Interviewer: The target is a YdhG-like domain-containing protein from Shimia, with this sequence: MPPKYPSDIETTIAGWPEAAKTCFHALRKVIFQTAASNSAVGTLEEVLKWGEPSFLTSQTRSGTTLRISWKPKTPDEIGVFVICRTDMLKQVRALYPEAFRYEGTRAAYLPLSHPIPEEAVAYLAMRAQTYHLETR

The starting nanobody, numbered sequentially along its chain, is: QVQLVESGGGLVQVGGSLRLSCVVSGSVSFIINVGWYRQAPGKRREMVADIFLSVLKKYAGSVKGRFTISRDNAKKTSYLQMNNVKPEDTGVYYCRLKLAEEYWGQGTQVTVSS

Computed backbone of the complex, before any changes:
């Protein structure tokens, strides 16, 4: 079971459409479940980075930051973001080419109108959470 | 509310093969990570194999090249294929699913005879 939202996260997502909040909750659940399945990742820290909900491996430093954001300019999608200087999304796309709308090396978008692709999200989360471990 | 049931254990001759199954039931939408562990009499339970989704597999050194872990998410099932078994493989084999809580099956006995 994922932890309760930190208050600043809760405040931030309160302004999002209900469909975006639903997708955020579903993404968050898979992200925490993925971390829990691997003891090398430890407890995730959930904070805002530049006003965006972010998930950090602060306890273990095993991975890189994963960010989730909804923007009014693309109201029908929610974005999952990785650091831009990695090949992480290329690896995710190679296994799950239809799971996300990929944009450059940093962004994976999902439509708000569909259930999230849980397996692809778990794989992306694992890659981000273990980025510095070289294997897993 | 989540249950794991192992099957496929039994008596097997040295050098033989055996396939274990672990069926996951309950309120679980898909299997992220499944592990197989074993416990010989008088010893601690030890990791044998671990699989993340279907892409990352890890093995204990003593079983590398002889055992293969796999999963079928549609059936919510993990498999442990045991080939070229040795007497030291004798023990009770458990599957493990880690979510927020840790879930174990009741185990299935594997006995390797000469």
């Amino acid at each position: 079971m994922p932890p309760k939202y930190p208050s600043d996260i809760e405040t931030t997502i309160a302004g999002w459409p209900e469909a975006a909040k639903t997708c955020f909750h579903a993404l968050r659940k898979v992200i925490f479940q993925t971390a829990a399945s691997n003891s090398a990742v430890g407890t995730l820290e959930e904070v805002l980075k530049w006003g965006e909900p972010s998930f950090l491996t602060s306890q273990t430093r095993s991975g890189t930051t994963l960010r989730i954001s909804w923007k009014p300019k693309t109201p029908d999608e929610i974005g999952v973001f990785v650091i831009c200087r990695t090949d992480m999304l290329k690896q995710v796309r190679a296994l799950y080419p239809e799971a996300f709308r990929y944009e450059g090396t940093r962004a994976a978008y999902l439509p708000l109108s569909h259930p999230i692709p849980e397996e692809a999200v778990a794989y992306l989360a694992m890659r981000a959470q273990t980025y510095h471990l070289e294997t897993r | 509310q989540v249950q794991l049931v192992e099957s496929g254990g039994g008596l097997v001759q040295v050098g033989g093969s055996l396939r274990l199954s672990c069926v996951v039931s309950g309120s679980v939408s898909f299997i992220i990570n499944v592990g197989w562990y074993r416990q010989a009499p008088g010893k601690r339970r030890e990791m044998v194999a671990d699989i993340f989704l279907s892409v990352l597999k890890k093995y204990a050194g003593s079983v590398k090249g002889r055992f293969t872990i796999s999963r079928d998410n549609a059936k919510k099932t993990s498999y442990l294929q045991m080939n070229n078994v040795k007497p030291e493989d004798t023990g009770v084999y458990y599957c493990r699913l880690k979510l927020a809580e840790e879930y174990w099956g009741q185990g299935t006995q594997v006995t390797v005879s000469s």

Designer: None of these binders has been made or tested, so all structures and binding effects are predictions.

Interviewer: What does L99Q do in the nanobody's CDR3?

Designer: It is predicted to bind about as well as the start, so it is not kept. Leucine only grazes target A36, and glutamine grazes A36 and S37. Such light contact probably makes polarity matter little.

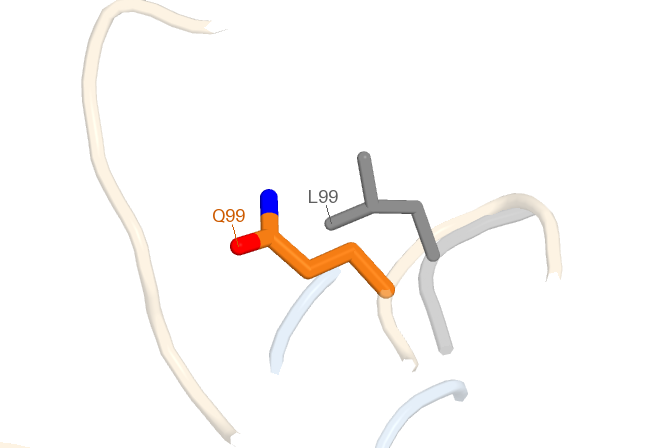
L99Q, with no target residue close enough to draw; close-ups show the old side chain in gray, the new in orange and target residues in blue. Here and below, any dashes link polar atoms that lie close in one sampled model; some don't hold up in repeat predictions, and the text doesn't count them.

Interviewer: And F30T, in CDR1?

Designer: This mutant is predicted to bind worse and is dropped. Phenylalanine lies against E118 and E119 on a target helix, while the threonine mutant has no reliable placement. A broad ring can cover the hydrocarbon stems of glutamates, which threonine is probably too short to do.

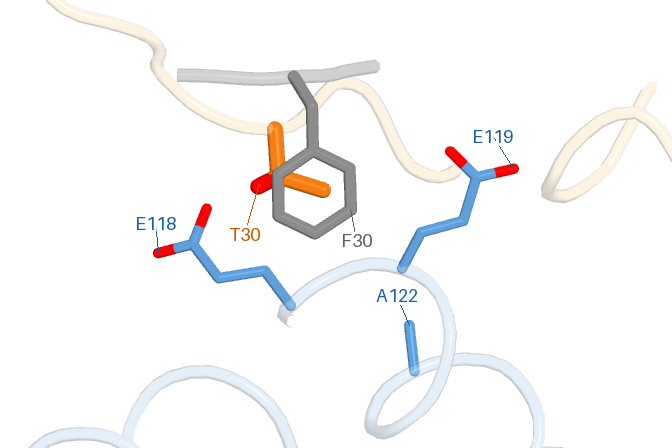
F30T overlaid on the earlier pose, with target E118, E119 and A122.

Interviewer: How about K58Y, in CDR2?

Designer: Predicted binding is essentially unchanged, so the start remains the current lead. Neither side chain contacts the target consistently. Elsewhere, binder I32 gains target S37, while binder F52 and L56 lose target T34 and M126, respectively.

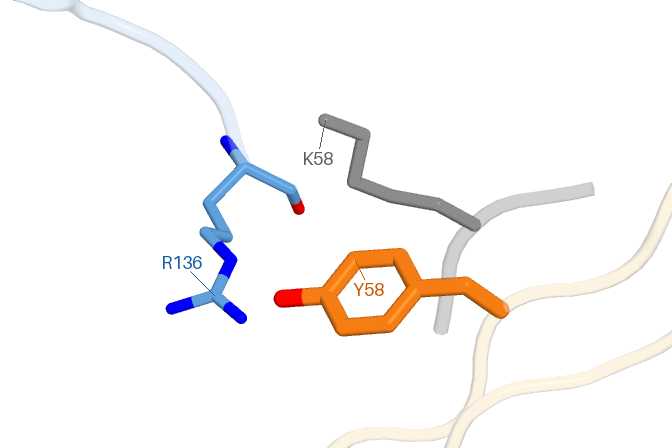
K58Y, with target R136.

Interviewer: What happens with K98N, in CDR3?

Designer: It is predicted to bind better and becomes the current lead. Lysine rests against target A36 and S37, whereas asparagine hydrogen-bonds to the backbone of A36. Binder I32 also picks up target T34. A short, neutral amide seems to suit this stretch of helix better than a long, flexible, charged side chain.

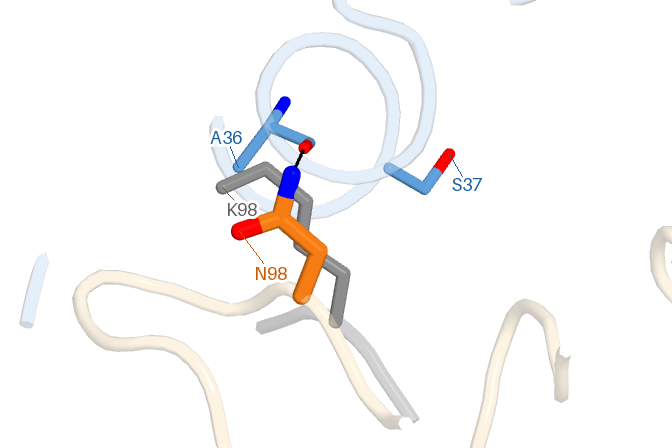
K98N, with target A36 and S37.

Interviewer: With N98 in place, what about L99H?

Designer: The mutant is predicted to bind much like the current lead and is set aside. Leucine merely brushes target A36, and histidine finds no lasting partner, so little is lost or gained.

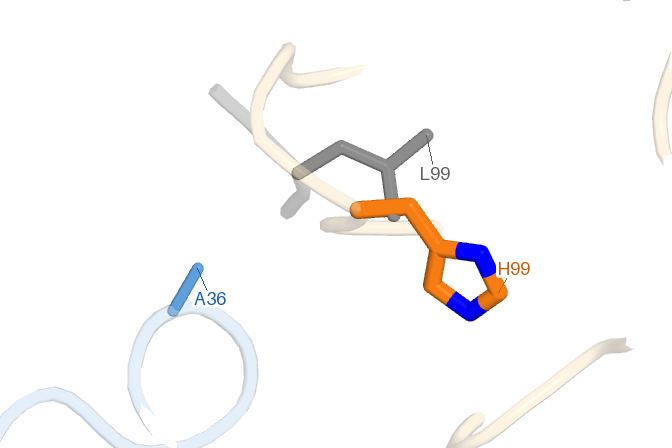
L99H, with target A36.

Interviewer: What comes of V55L/L56I/A100G, spanning CDR2 and CDR3?

Designer: Together they are predicted to bind better, and all three carry forward. Binder position 55 still meets target Y123, and 56 still meets target M126, with reshaped hydrophobic side chains. Glycine keeps alanine's faint contact with target M1 and also skims A36, while the backbone of binder L99 gains a hydrogen bond to the backbone of M1. A closer fit or a more flexible CDR3 could help, but no single replacement can take the credit.

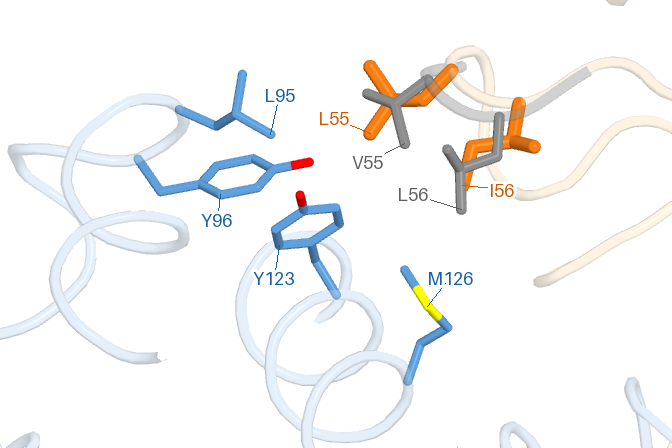
V55L and L56I, with target L95, Y96, Y123 and M126.

Interviewer: How does L53E fare, in CDR2?

Designer: It is predicted to bind far worse and is discarded. Leucine nestles against target E119, A122 and Y123, but with glutamate no dependable pose emerges. A negative charge plausibly suits neither this largely nonpolar patch nor the neighboring target E119.

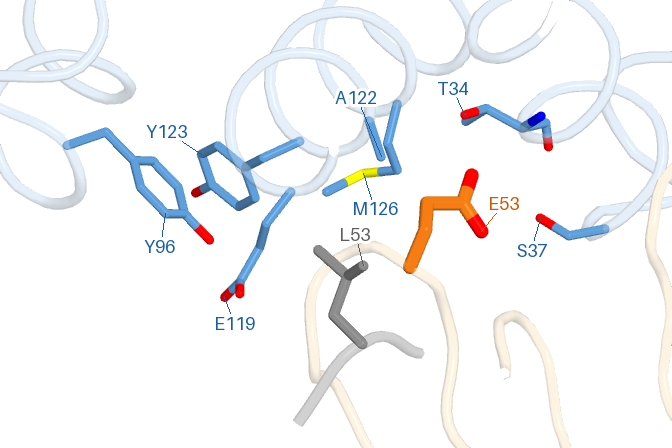
L53E overlaid on the earlier pose, with target residues including E119, A122 and Y123.

Interviewer: And the uncharged L53N?

Designer: That too is predicted to bind far worse, so leucine stays. The complex is again uncertain, which suggests that charge is not the whole story. Asparagine resembles leucine in outline, but its polar amide is probably a poor cover for target A122 and Y123.

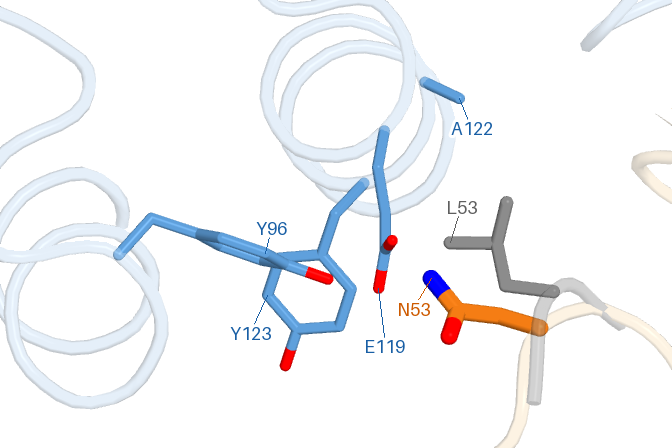
L53N overlaid on the earlier pose, with target Y96, E119, A122 and Y123.

Interviewer: What about F52V, next door?

Designer: The prediction is for much worse binding, and the current lead stands. Phenylalanine spans target T34 and M126, linking helices from distant parts of the sequence. The valine mutant has no convincing pose; although hydrophobic, valine likely lacks the reach.

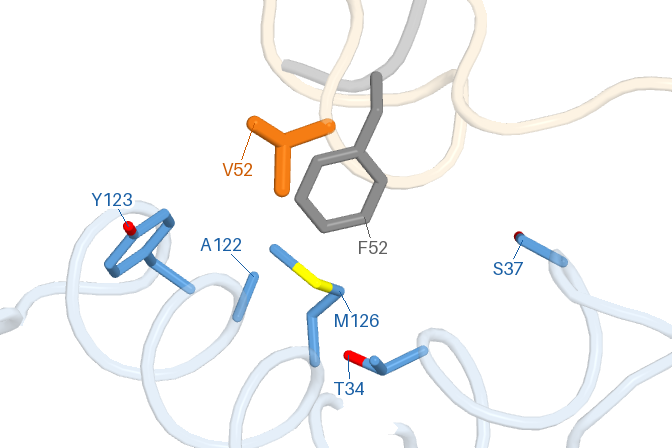
F52V, with target T34, S37, A122, Y123 and M126.

Interviewer: What does L53I do?

Designer: It is predicted to bind far worse and is not kept. Isoleucine matches leucine in size and hydrophobicity, yet no credible pose replaces the fit against target E119, A122 and Y123. I infer that shape matters too, since isoleucine branches closer to the backbone.

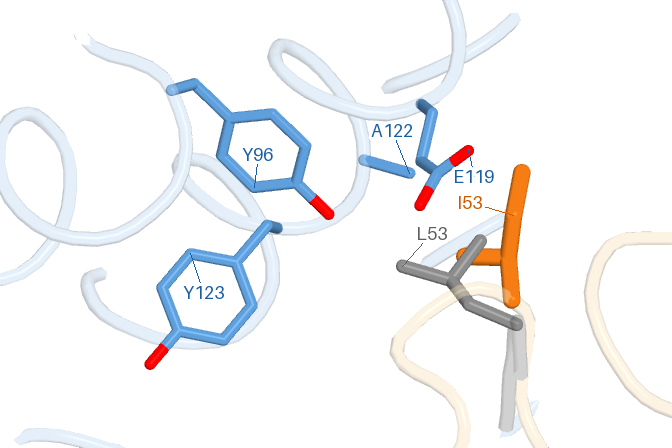
L53I overlaid on the earlier pose, with target Y96, E119, A122 and Y123.

Interviewer: And F52Q?

Designer: Glutamine is also passed over, as it is predicted to bind much worse. The mutant cannot be placed with confidence. Glutamine is longer than valine, but offers no flat, nonpolar face to set against target T34 and M126, which may be what is missing.

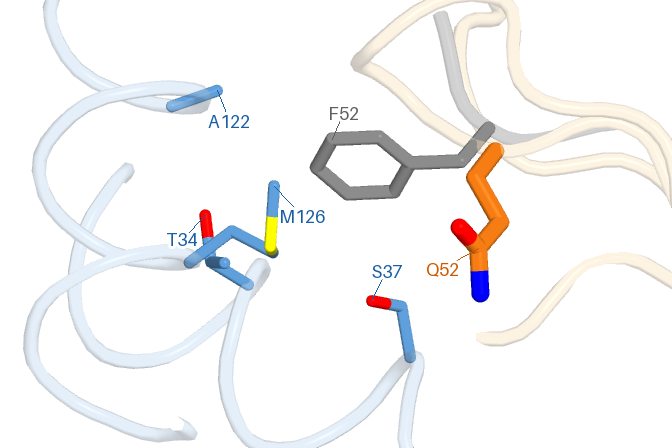
F52Q overlaid on the earlier pose, with target T34, S37, A122 and M126.

Interviewer: How does S29A/L53V/G100N turn out, with a replacement in each CDR?

Designer: The combination is predicted to bind far worse and is dropped, with no trustworthy pose. In the current lead, binder S29 only grazes target E118, and binder G100 only grazes target M1 and A36, while L53 is firmly engaged. Valine branches early, like isoleucine, so L53V is the natural suspect, though it is not isolated here.

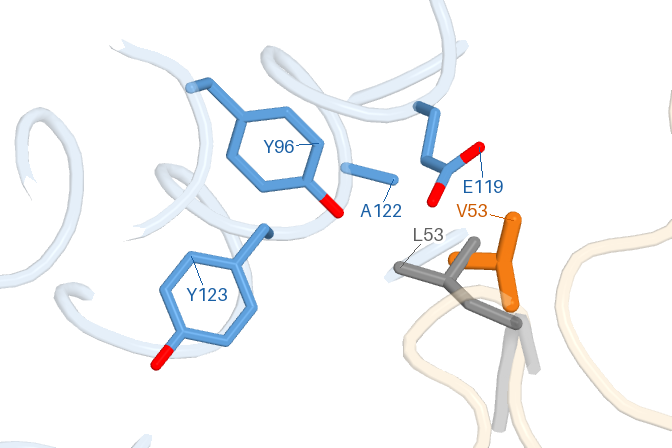
L53V overlaid on the earlier pose, with target Y96, E119, A122 and Y123.

Interviewer: What does L99H do now, alongside L55, I56 and G100?

Designer: This time it is predicted to bind better, and it becomes the current lead. Leucine's backbone hydrogen bond to target M1 gives way to histidine lying against target Q33. Binder F52 also gains target Y123, while binder L53 loses target A122. The same replacement made no difference earlier, so its value appears to depend on context. Perhaps the adjacent glycine lets the ring reach Q33.

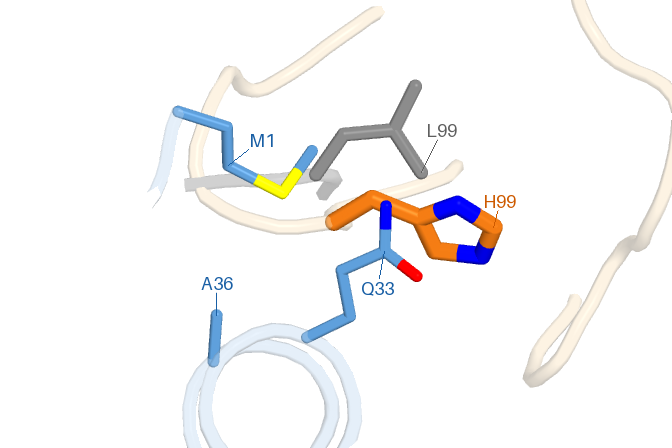
L99H, with target M1, Q33 and A36.

Interviewer: What about F52M on that background?

Designer: It is predicted to bind far worse, so phenylalanine stays. The ring contacts target T34, A122, Y123 and M126; methionine keeps only M126 and adds N38, and the nanobody shifts. Binder L53 trades target E119 for A122 and M126, while binder I32 and N33 lose target A122 and S37, respectively. With valine and glutamine, this suggests the site needs a broad, rigid ring beyond mere hydrophobicity.

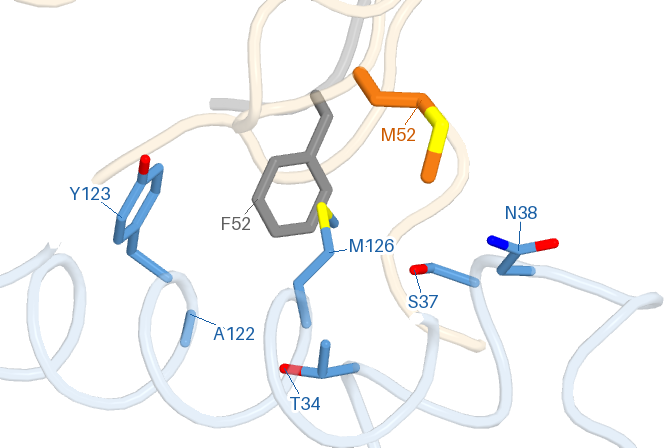
F52M, with target T34, S37, N38, A122, Y123 and M126.

Interviewer: And F30R/F52V/G100L?

Designer: Much worse binding is predicted, and none of them is kept. No reliable pose remains. The mutant removes the F30 ring from target E118, E119 and A122, shrinks F52, and adds bulk near target M1 and A36. Arginine might pair with those glutamates, but F52V was very damaging alone, so the other replacements cannot be judged.

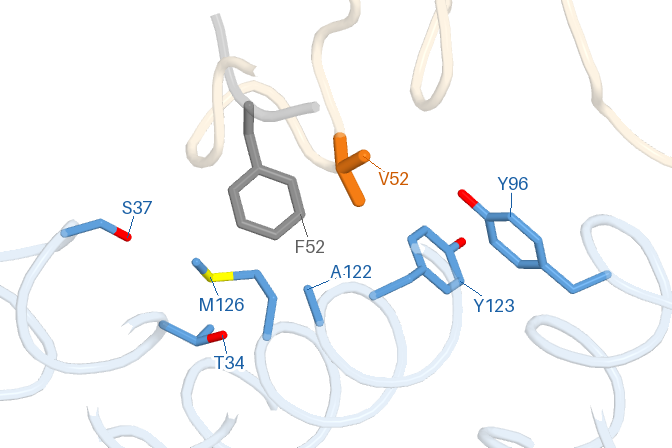
F52V, with target residues including T34, A122, Y123 and M126.

Interviewer: What does L53E do with H99 present?

Designer: Once more it is predicted to bind far worse, and it is discarded. Leucine here lies against target E119 and Y123, and the glutamate mutant has no settled placement. The improved CDR3 apparently cannot offset losing that leucine.

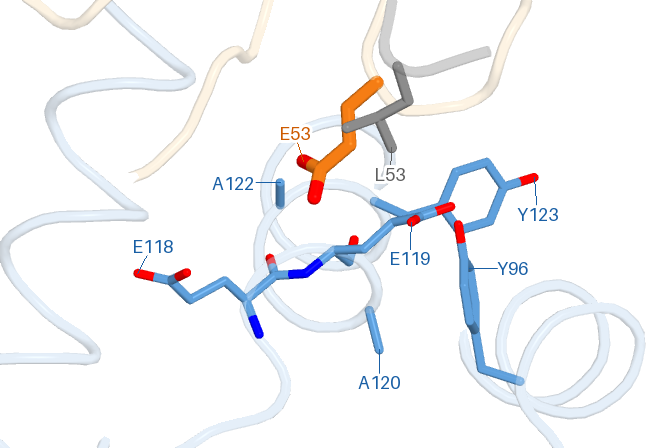
L53E overlaid on the earlier pose, with target residues including E119, A122 and Y123.

Interviewer: Which design comes out best overall?

Designer: The one carrying V55L/L56I/K98N/L99H/A100G. It is predicted to bind far better than the start, with moderate confidence in its modelled interface. Its sequence is: QVQLVESGGGLVQVGGSLRLSCVVSGSVSFIINVGWYRQAPGKRREMVADIFLSLIKKYAGSVKGRFTISRDNAKKTSYLQMNNVKPEDTGVYYCRLNHGEEYWGQGTQVTVSS

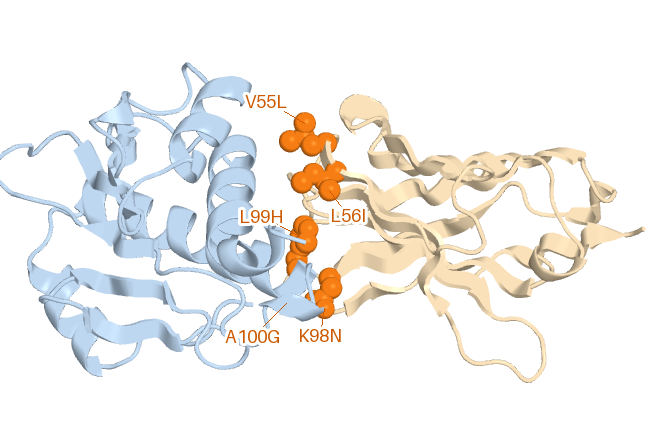
The final complex, with the target in pale blue, the binder in pale orange and side chains that differ from the start as orange spheres.

Interviewer: What does this target want from a binder?

Designer: The predictions favor a hydrophobic center with a precise shape. Binder position 52 wants phenylalanine, bridging target T34, A122, Y123 and M126, and 53 wants leucine against target E119 and Y123. Around them, binder F30 covers target E118, E119 and A122, while binder L55 and I56 supply aliphatic contacts to target Y123 and M126.

Along the target helix bearing Q33 to S37, binder I32 and N33 add contacts. There the predictions favor asparagine at binder position 98, hydrogen-bonding to the backbone of target A36 and S37, and histidine at 99 against target Q33, provided L55, I56 and G100 accompany it.

They argue against threonine at binder position 30, smaller or more flexible substitutes for the ring at 52, and charge, polarity or early branching at 53.